A helical surface crowded with charged side chains poses an awkward problem: a binder must find enough nonpolar area to bury while compensating the charges it takes away from water. The site considered here, on a DUF2959 domain-containing protein from unclassified Planctomycetota, mixed acidic and basic residues with a few hydrophobic ones.

Target sequence: MLQRSFGLFGALALVLTGCMGPQHAVGIQQVDTLVARIEKVHLDAELGREKIQDAVGNLRVIVRQEFSGDAADAYADFVKAVERSEAQVNRLRSNVEPMQASASQVYDAWTEDLESFTSKTLRERSEQRRDLTTARYKVVVEAITPAIDGLDAYNRMLRDHALFLSYDLNASSVKDLAPELDVMRDHAEVLDDRIDTLLKAASEYVRAAAPLGQVRLTGEATEGR

Starting minibinder, 63 residues: MSRRIFNALKIIAKRYYNTVGPEGESIEDFIEDQLSDYEEEDRKAFLKALKENYDELMAFLES

Computed backbone of the complex, before any changes:
Amino acid sequence: MLQRSFGLFGALALVLTGCMGPQHAVGIQQVDTLVARIEKVHLDAELGREKIQDAVGNLRVIVRQEFSGDAADAYADFVKAVERSEAQVNRLRSNVEPMQASASQVYDAWTEDLESFTSKTLRERSEQRRDLTTARYKVVVEAITPAIDGLDAYNRMLRDHALFLSYDLNASSVKDLAPELDVMRDHAEVLDDRIDTLLKAASEYVRAAAPLGQVRLTGEATEGR
Amino acid sequence: MSRRIFNALKIIAKRYYNTVGPEGESIEDFIEDQLSDYEEEDRKAFLKALKENYDELMAFLES
């Protein structure tokens, strides 16, 4: 029985805690917790991009005068979309520290446990696997700051437009903003590249860390993944 | 627009089938739990994406 595959995933933690000690149960749980934290960062980055698009859409409606009804209501909708975009970036930011803490737990314990192998061959293979996994994690971490900085910068630009329109919500002022939509589109392309880099890094980590045996019981067409 | 929500839904759905599955709870309940600290509008958008794109989501999970 391999030390990581003694029994079912998840259930191993409960069954083996009494027999093999908490360290084995914690390791399996810690690895899955880190994967879940990275999935959360991926989710939050996708939503960050969605909220930006919503805010830009609301601004475009005002600038092109495509709203129906009261212009003040269109302005309020725009401000609300900006606030939701800002809140989403804050949610993404708040999930970074828990991810980093989880990663430190996993890799510090893995590094310490390399000394517990009696098999030199298995120790060297595990060390190689740890190095590869840590490298994938570093790509995720390196992509986060540019993505958050890009989201923050875009939200500041949106907030500046909201401030401008708060004093000048009229036909003349919105005509002067029409060139700004092109500037915002160019900035959105840079932001999209930063977000895509983060999403790709997160996806590669999650794909490479997928646990054995989980999905095949429910999905006949999920052969091989 | 809805494409980004669907991409995020894929993440949640894959975790559902790899962890809890239909034997544990419905996928709708799992989505709401995963998004419990998000806005109600977000939860509704994910549930709508699930309903409208179910066949595509199942095809993704099979790959």

All structures and binding outcomes described here came from prediction, and none was measured. Each candidate was made from, and compared with, the best design so far, called the parent.

The first candidate carried E25F, in a binder loop where the glutamate had no stable contact with the target. Predicted affinity was essentially unchanged. The binder shifted, but the phenylalanine found no partner either, and the mutation was not kept.

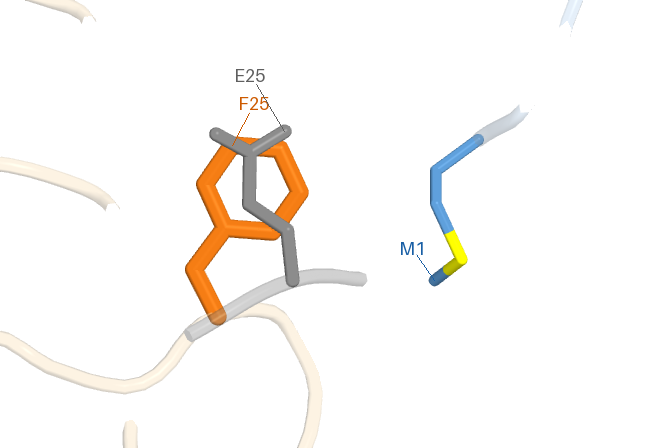
E25F is shown with target M1, with the old side chain in gray, the new one in orange and the target residue in blue. Each close-up shows one of several predicted models, with close polar atoms joined by dashes; a bond that most other predictions lack is treated as absent in the text.

S63E changed the binder's terminal serine, which grazed target A221 and E223. This candidate was predicted to bind about as well as the parent. The glutamate only brushed target R216 and G219, probably too lightly for its charge to matter, and the parent stayed.

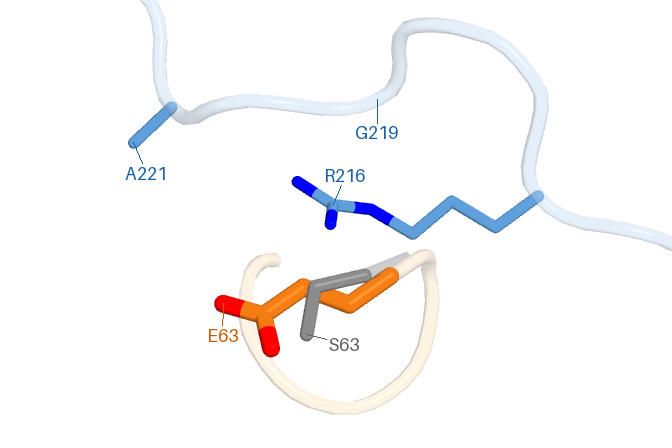
S63E is shown with target R216, G219 and A221.

E39D shortened a binder loop glutamate that lay against target R84 and formed a salt bridge with it. Predicted affinity held level. Aspartate preserved the bridge, and in the shifted pose the new contacts included one between binder E41 and target K80. Either acid seemed adequate here, and glutamate was retained.

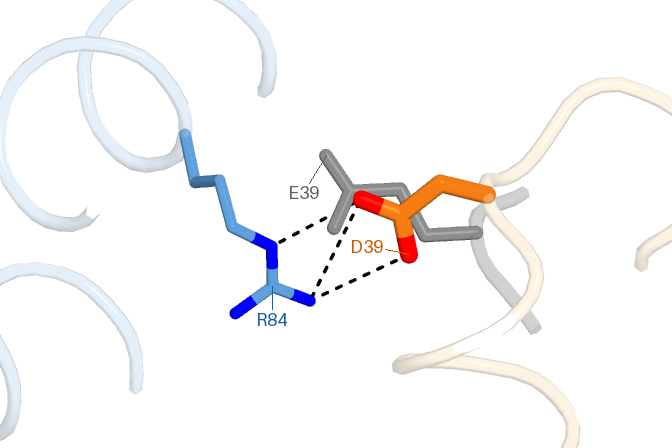
Binder E39D is shown with target R84.

R4W replaced an arginine in the binder's first helix that rested against target R49, E50 and Q53, pairing its charge with E50. The prediction hardly moved. Tryptophan touched the same residues plus target E46 and hydrogen-bonded to Q53, so broader packing may have offset the lost salt bridge. The starting design remained the parent.

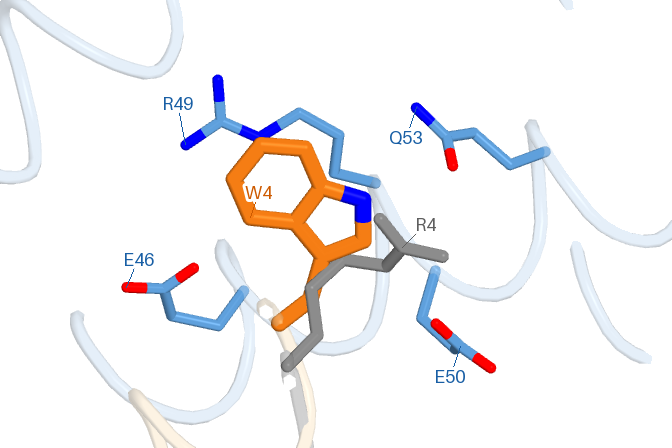
R4W is shown with target E46, R49, E50 and Q53.

I11L altered a first-helix isoleucine that sat against target E39 and H42. Predicted affinity rose, and this candidate became the parent. Leucine itself only skimmed target E39, but the binder resettled: its M1 reached target L47, its S2 made a backbone hydrogen bond to target E50, and its R4 moved from target E50 to E46. The benefit plausibly came from that repositioning, a reminder that changing a side chain's branching can affect distant contacts.

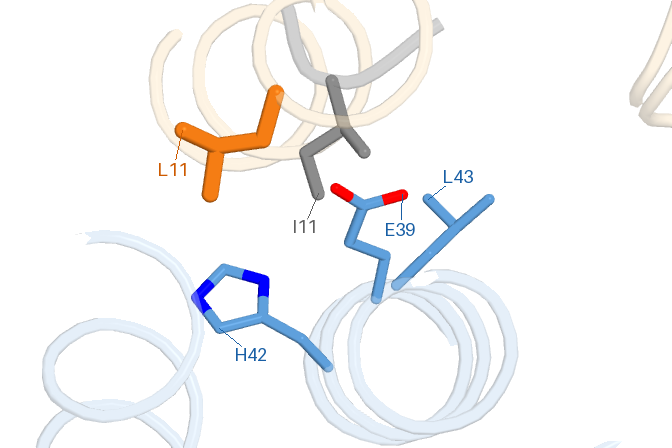
I11L is shown with target E39, H42 and L43.

T19G+Q34S+Y38D+L47K came next. Binder T19 and L47 had no regular target partners, Q34 made a backbone hydrogen bond to target K40, and the loop residue Y38 lay against target L43, D44, L47 and R91, hydrogen-bonding to D44. The combination was predicted to bind more tightly, and all four mutations were carried forward.

The new D38 formed a salt bridge with target K40, although it also sat near the like charge of target D44. Binder S34 just grazed K40, while G19 and K47 made no lasting contact. As the pose changed, binder L35 met target K40, D37 hydrogen-bonded to target N95, and R4 paired with target E46, while the recent M1 and S2 contacts were lost. Better charge matching may have helped, but no single mutation could be credited.

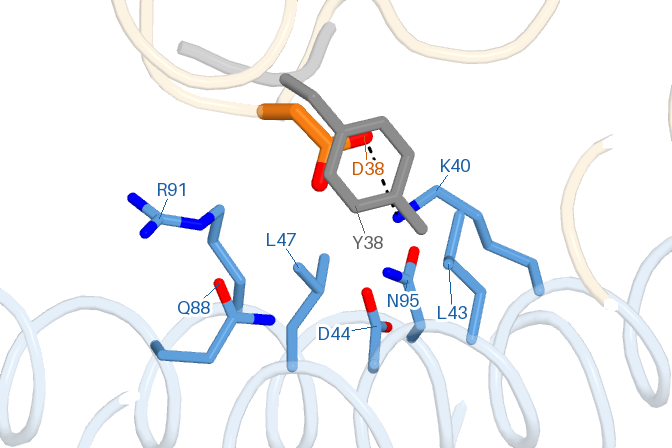
Y38D is shown with target K40, L43, D44, L47, Q88, R91 and N95.

K14L removed a first-helix lysine that only brushed target Q214. Predicted affinity fell sharply, and the mutation was discarded. Leucine made glancing contact with target V215, and the binder moved. Its E39 gained a salt bridge to target R91, but its R4 lost the bridge to target E46, and its I12 and R15 lost packing against target L43 and D32, respectively. The lysine's own contact did not explain so large an effect; a disturbed first helix was the likelier cause.

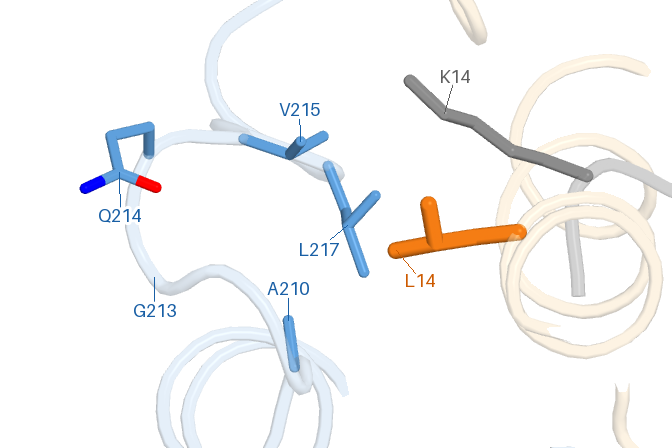
K14L is shown with target A210, G213, Q214, V215 and L217.

In R4S+V20N+D38V+S63E, binder R4 had been paired with target E46 and binder D38 with target K40, whereas V20 and S63 had no consistent partners. The candidate was predicted to bind far more weakly and was dropped. No reliable pose emerged, so its contacts could not be read. Removing two salt bridges together was a plausible cause.

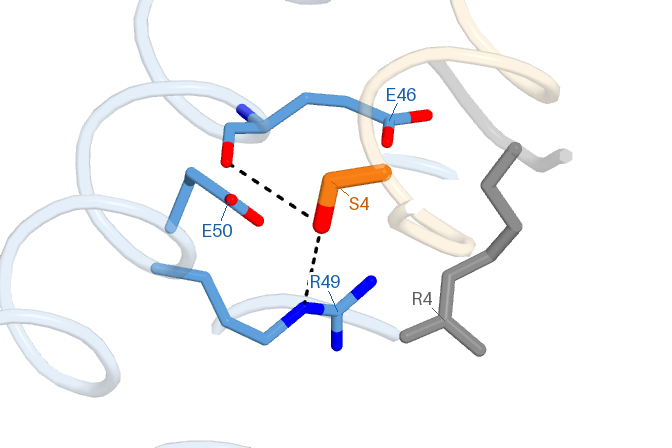
R4S is shown with target E46, R49 and E50.

I12T+D38S+F46L+F60L changed three contacting residues: binder I12 lay on target E39 and L43, D38 bridged to target K40, and F46, in the third helix, leaned on target L47. Binder F60 had no stable contact. A large fall in predicted affinity left the parent in place. The candidate could not be placed with confidence, perhaps because smaller side chains thinned the hydrophobic packing just as a charge pair disappeared.

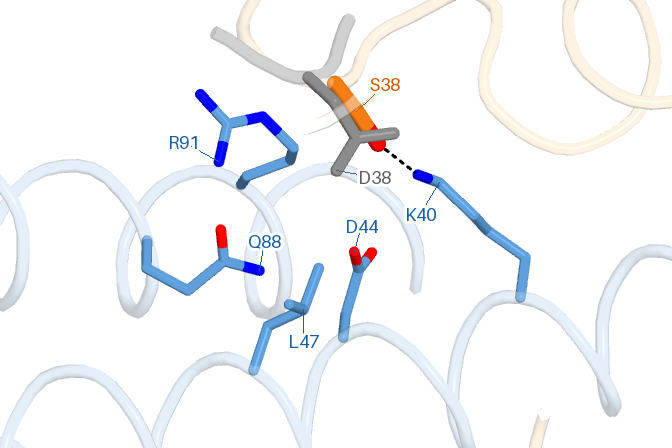
D38S is shown with target K40, D44, L47, Q88 and R91.

I5L exchanged a first-helix isoleucine nestled against target E46, L47 and E50. Predicted binding was comparable to the parent's, and the mutation was not adopted. Leucine kept those neighbors and added target L43, but amid other shifts binder F46 left target L47. The gains and the loss may have balanced.

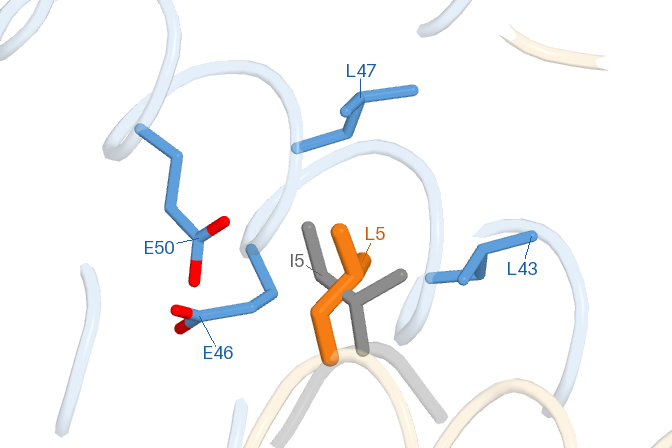
I5L is shown with target L43, E46, L47 and E50.

E25F was then tried on the current parent, where the loop glutamate still lacked a steady partner. This time predicted affinity rose, making the candidate the new parent. Phenylalanine again formed no lasting target contact, although binder L9 now touched target L43. The contacts did not explain why the same mutation fared differently in this background.

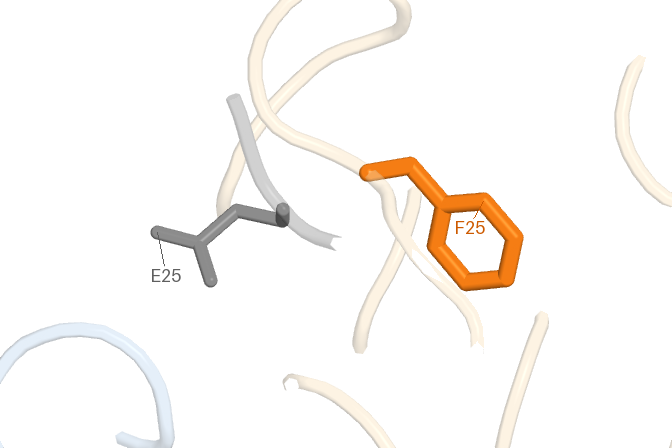
E25F is shown with the old binder laid onto the new pose and no target residue near enough to draw.

I12F enlarged the first-helix residue that rested on target E39 and L43. The candidate was predicted to bind much more weakly, so isoleucine stayed. The ring lay against target A36, E39 and K40, leaving L43. Binder D37 also lost its hydrogen bond to target N95, and binder E39 and E41 stopped packing against target R84. The ring was probably too bulky to fit without displacing the binder.

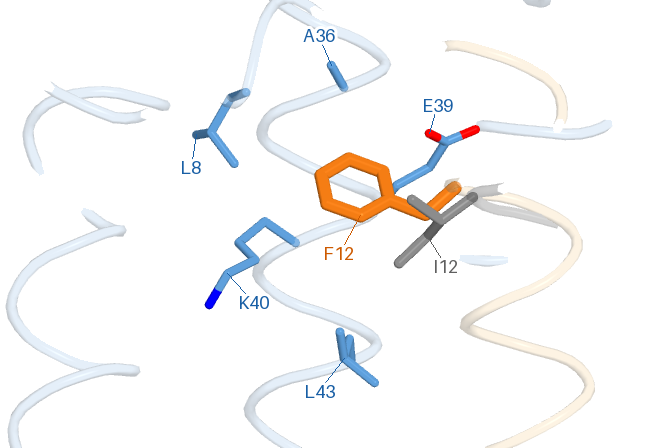
I12F is shown with target L8, A36, E39, K40 and L43.

S2N+L9V+E39Q+D42Y spanned both polar and nonpolar contacts. Binder S2 hydrogen-bonded to target E50 and L9 touched target L43; binder E39 and D42 both formed salt bridges with target K51 and R84, and E39 also reached R91. Predicted affinity fell steeply, and the parent was kept. There was no dependable pose to inspect. Neutralizing two acids facing a basic patch was a likely contributor, though the other mutations could have shared the blame.

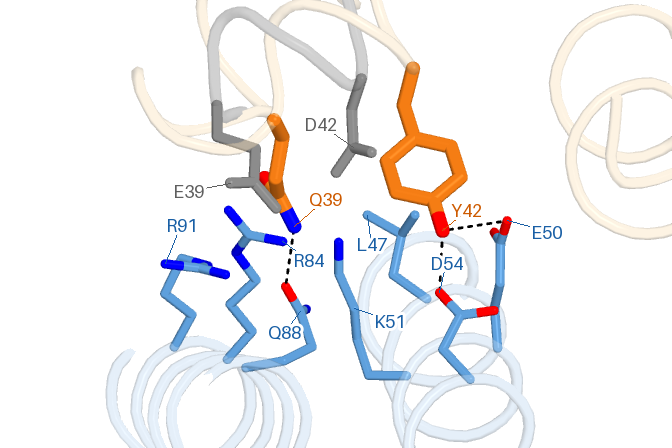
Binder D42Y and E39Q are shown with target residues including K51, R84 and R91.

In R15S+S34D+D37W+D42W, binder R15 had stretched across target V35 and A36 and formed salt bridges with target D32 and E39. Binder S34 grazed target K40, D37 engaged target K40 and N95, and D42 paired with target K51 and R84. Much weaker binding was predicted, and the candidate was set aside. Its placement was uncertain, possibly because three paired charges were removed while two large rings were added.

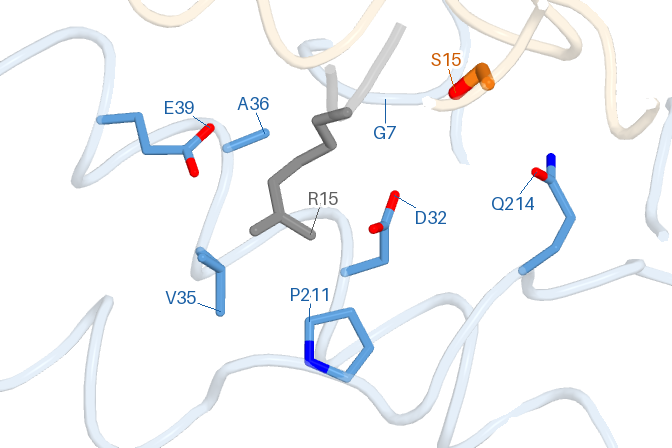
R15S is shown with the candidate laid onto the parent's pose, alongside target residues including D32, V35, A36 and E39.

I5K+D33I+L35D+D38E altered binder I5, which touched target E46, L47 and E50, and binder L35 and D38, which both engaged target K40. Binder D33 had no persistent contact. Predicted affinity fell a long way, and none of these mutations was kept. With no trustworthy pose, the cause remained uncertain, but putting charges at two hydrophobic contact positions may have been costly.

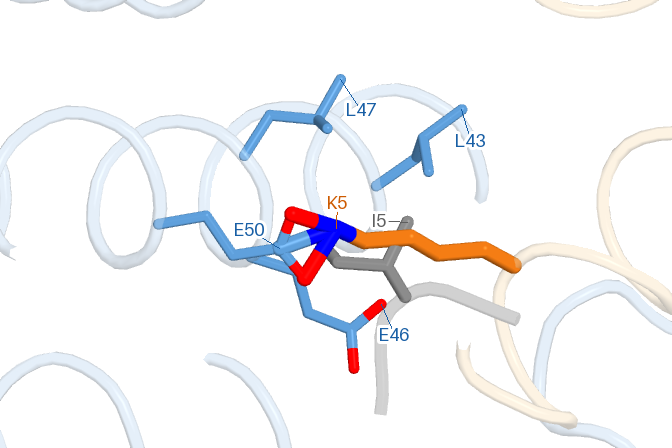
I5K is shown with target L43, E46, L47 and E50.

The best design overall carried I11L+T19G+E25F+Q34S+Y38D+L47K and was predicted to bind far more tightly than the start, with a confidently modelled interface.

Final sequence: MSRRIFNALKLIAKRYYNGVGPEGFSIEDFIEDSLSDDEEEDRKAFKKALKENYDELMAFLES

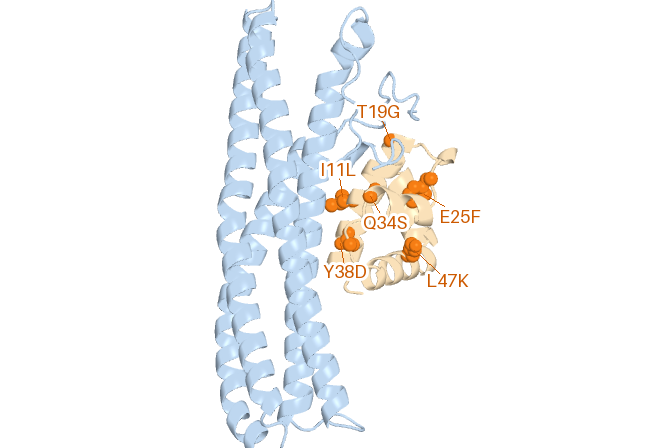
The final complex is shown with the target in pale blue, the binder in pale orange and the side chains that differ from the start as orange spheres.

For this target, the predictions favored a compact hydrophobic center flanked by complementary charges. Binder I5, A8, L9, I12 and F46 covered target L43 and L47. Position 5 accepted either isoleucine or leucine, position 12 preferred isoleucine to an aromatic ring, and leucine was favored at position 11 despite little direct contact.

Along the binder's first helix, R15 met target D32 and E39, and R4 met target E46, although tryptophan had served equally at position 4 in the starting design. Binder acids at 37 and 38 faced target K40, while those at 39, 41 and 42 engaged the basic patch of target K51, K80, R84 and R91. The predictions disfavored I12F and K14L individually. They also disfavored stripping several salt bridges, or shrinking or charging the hydrophobic contacts, though that advice rested on combined mutations whose separate effects were unknown.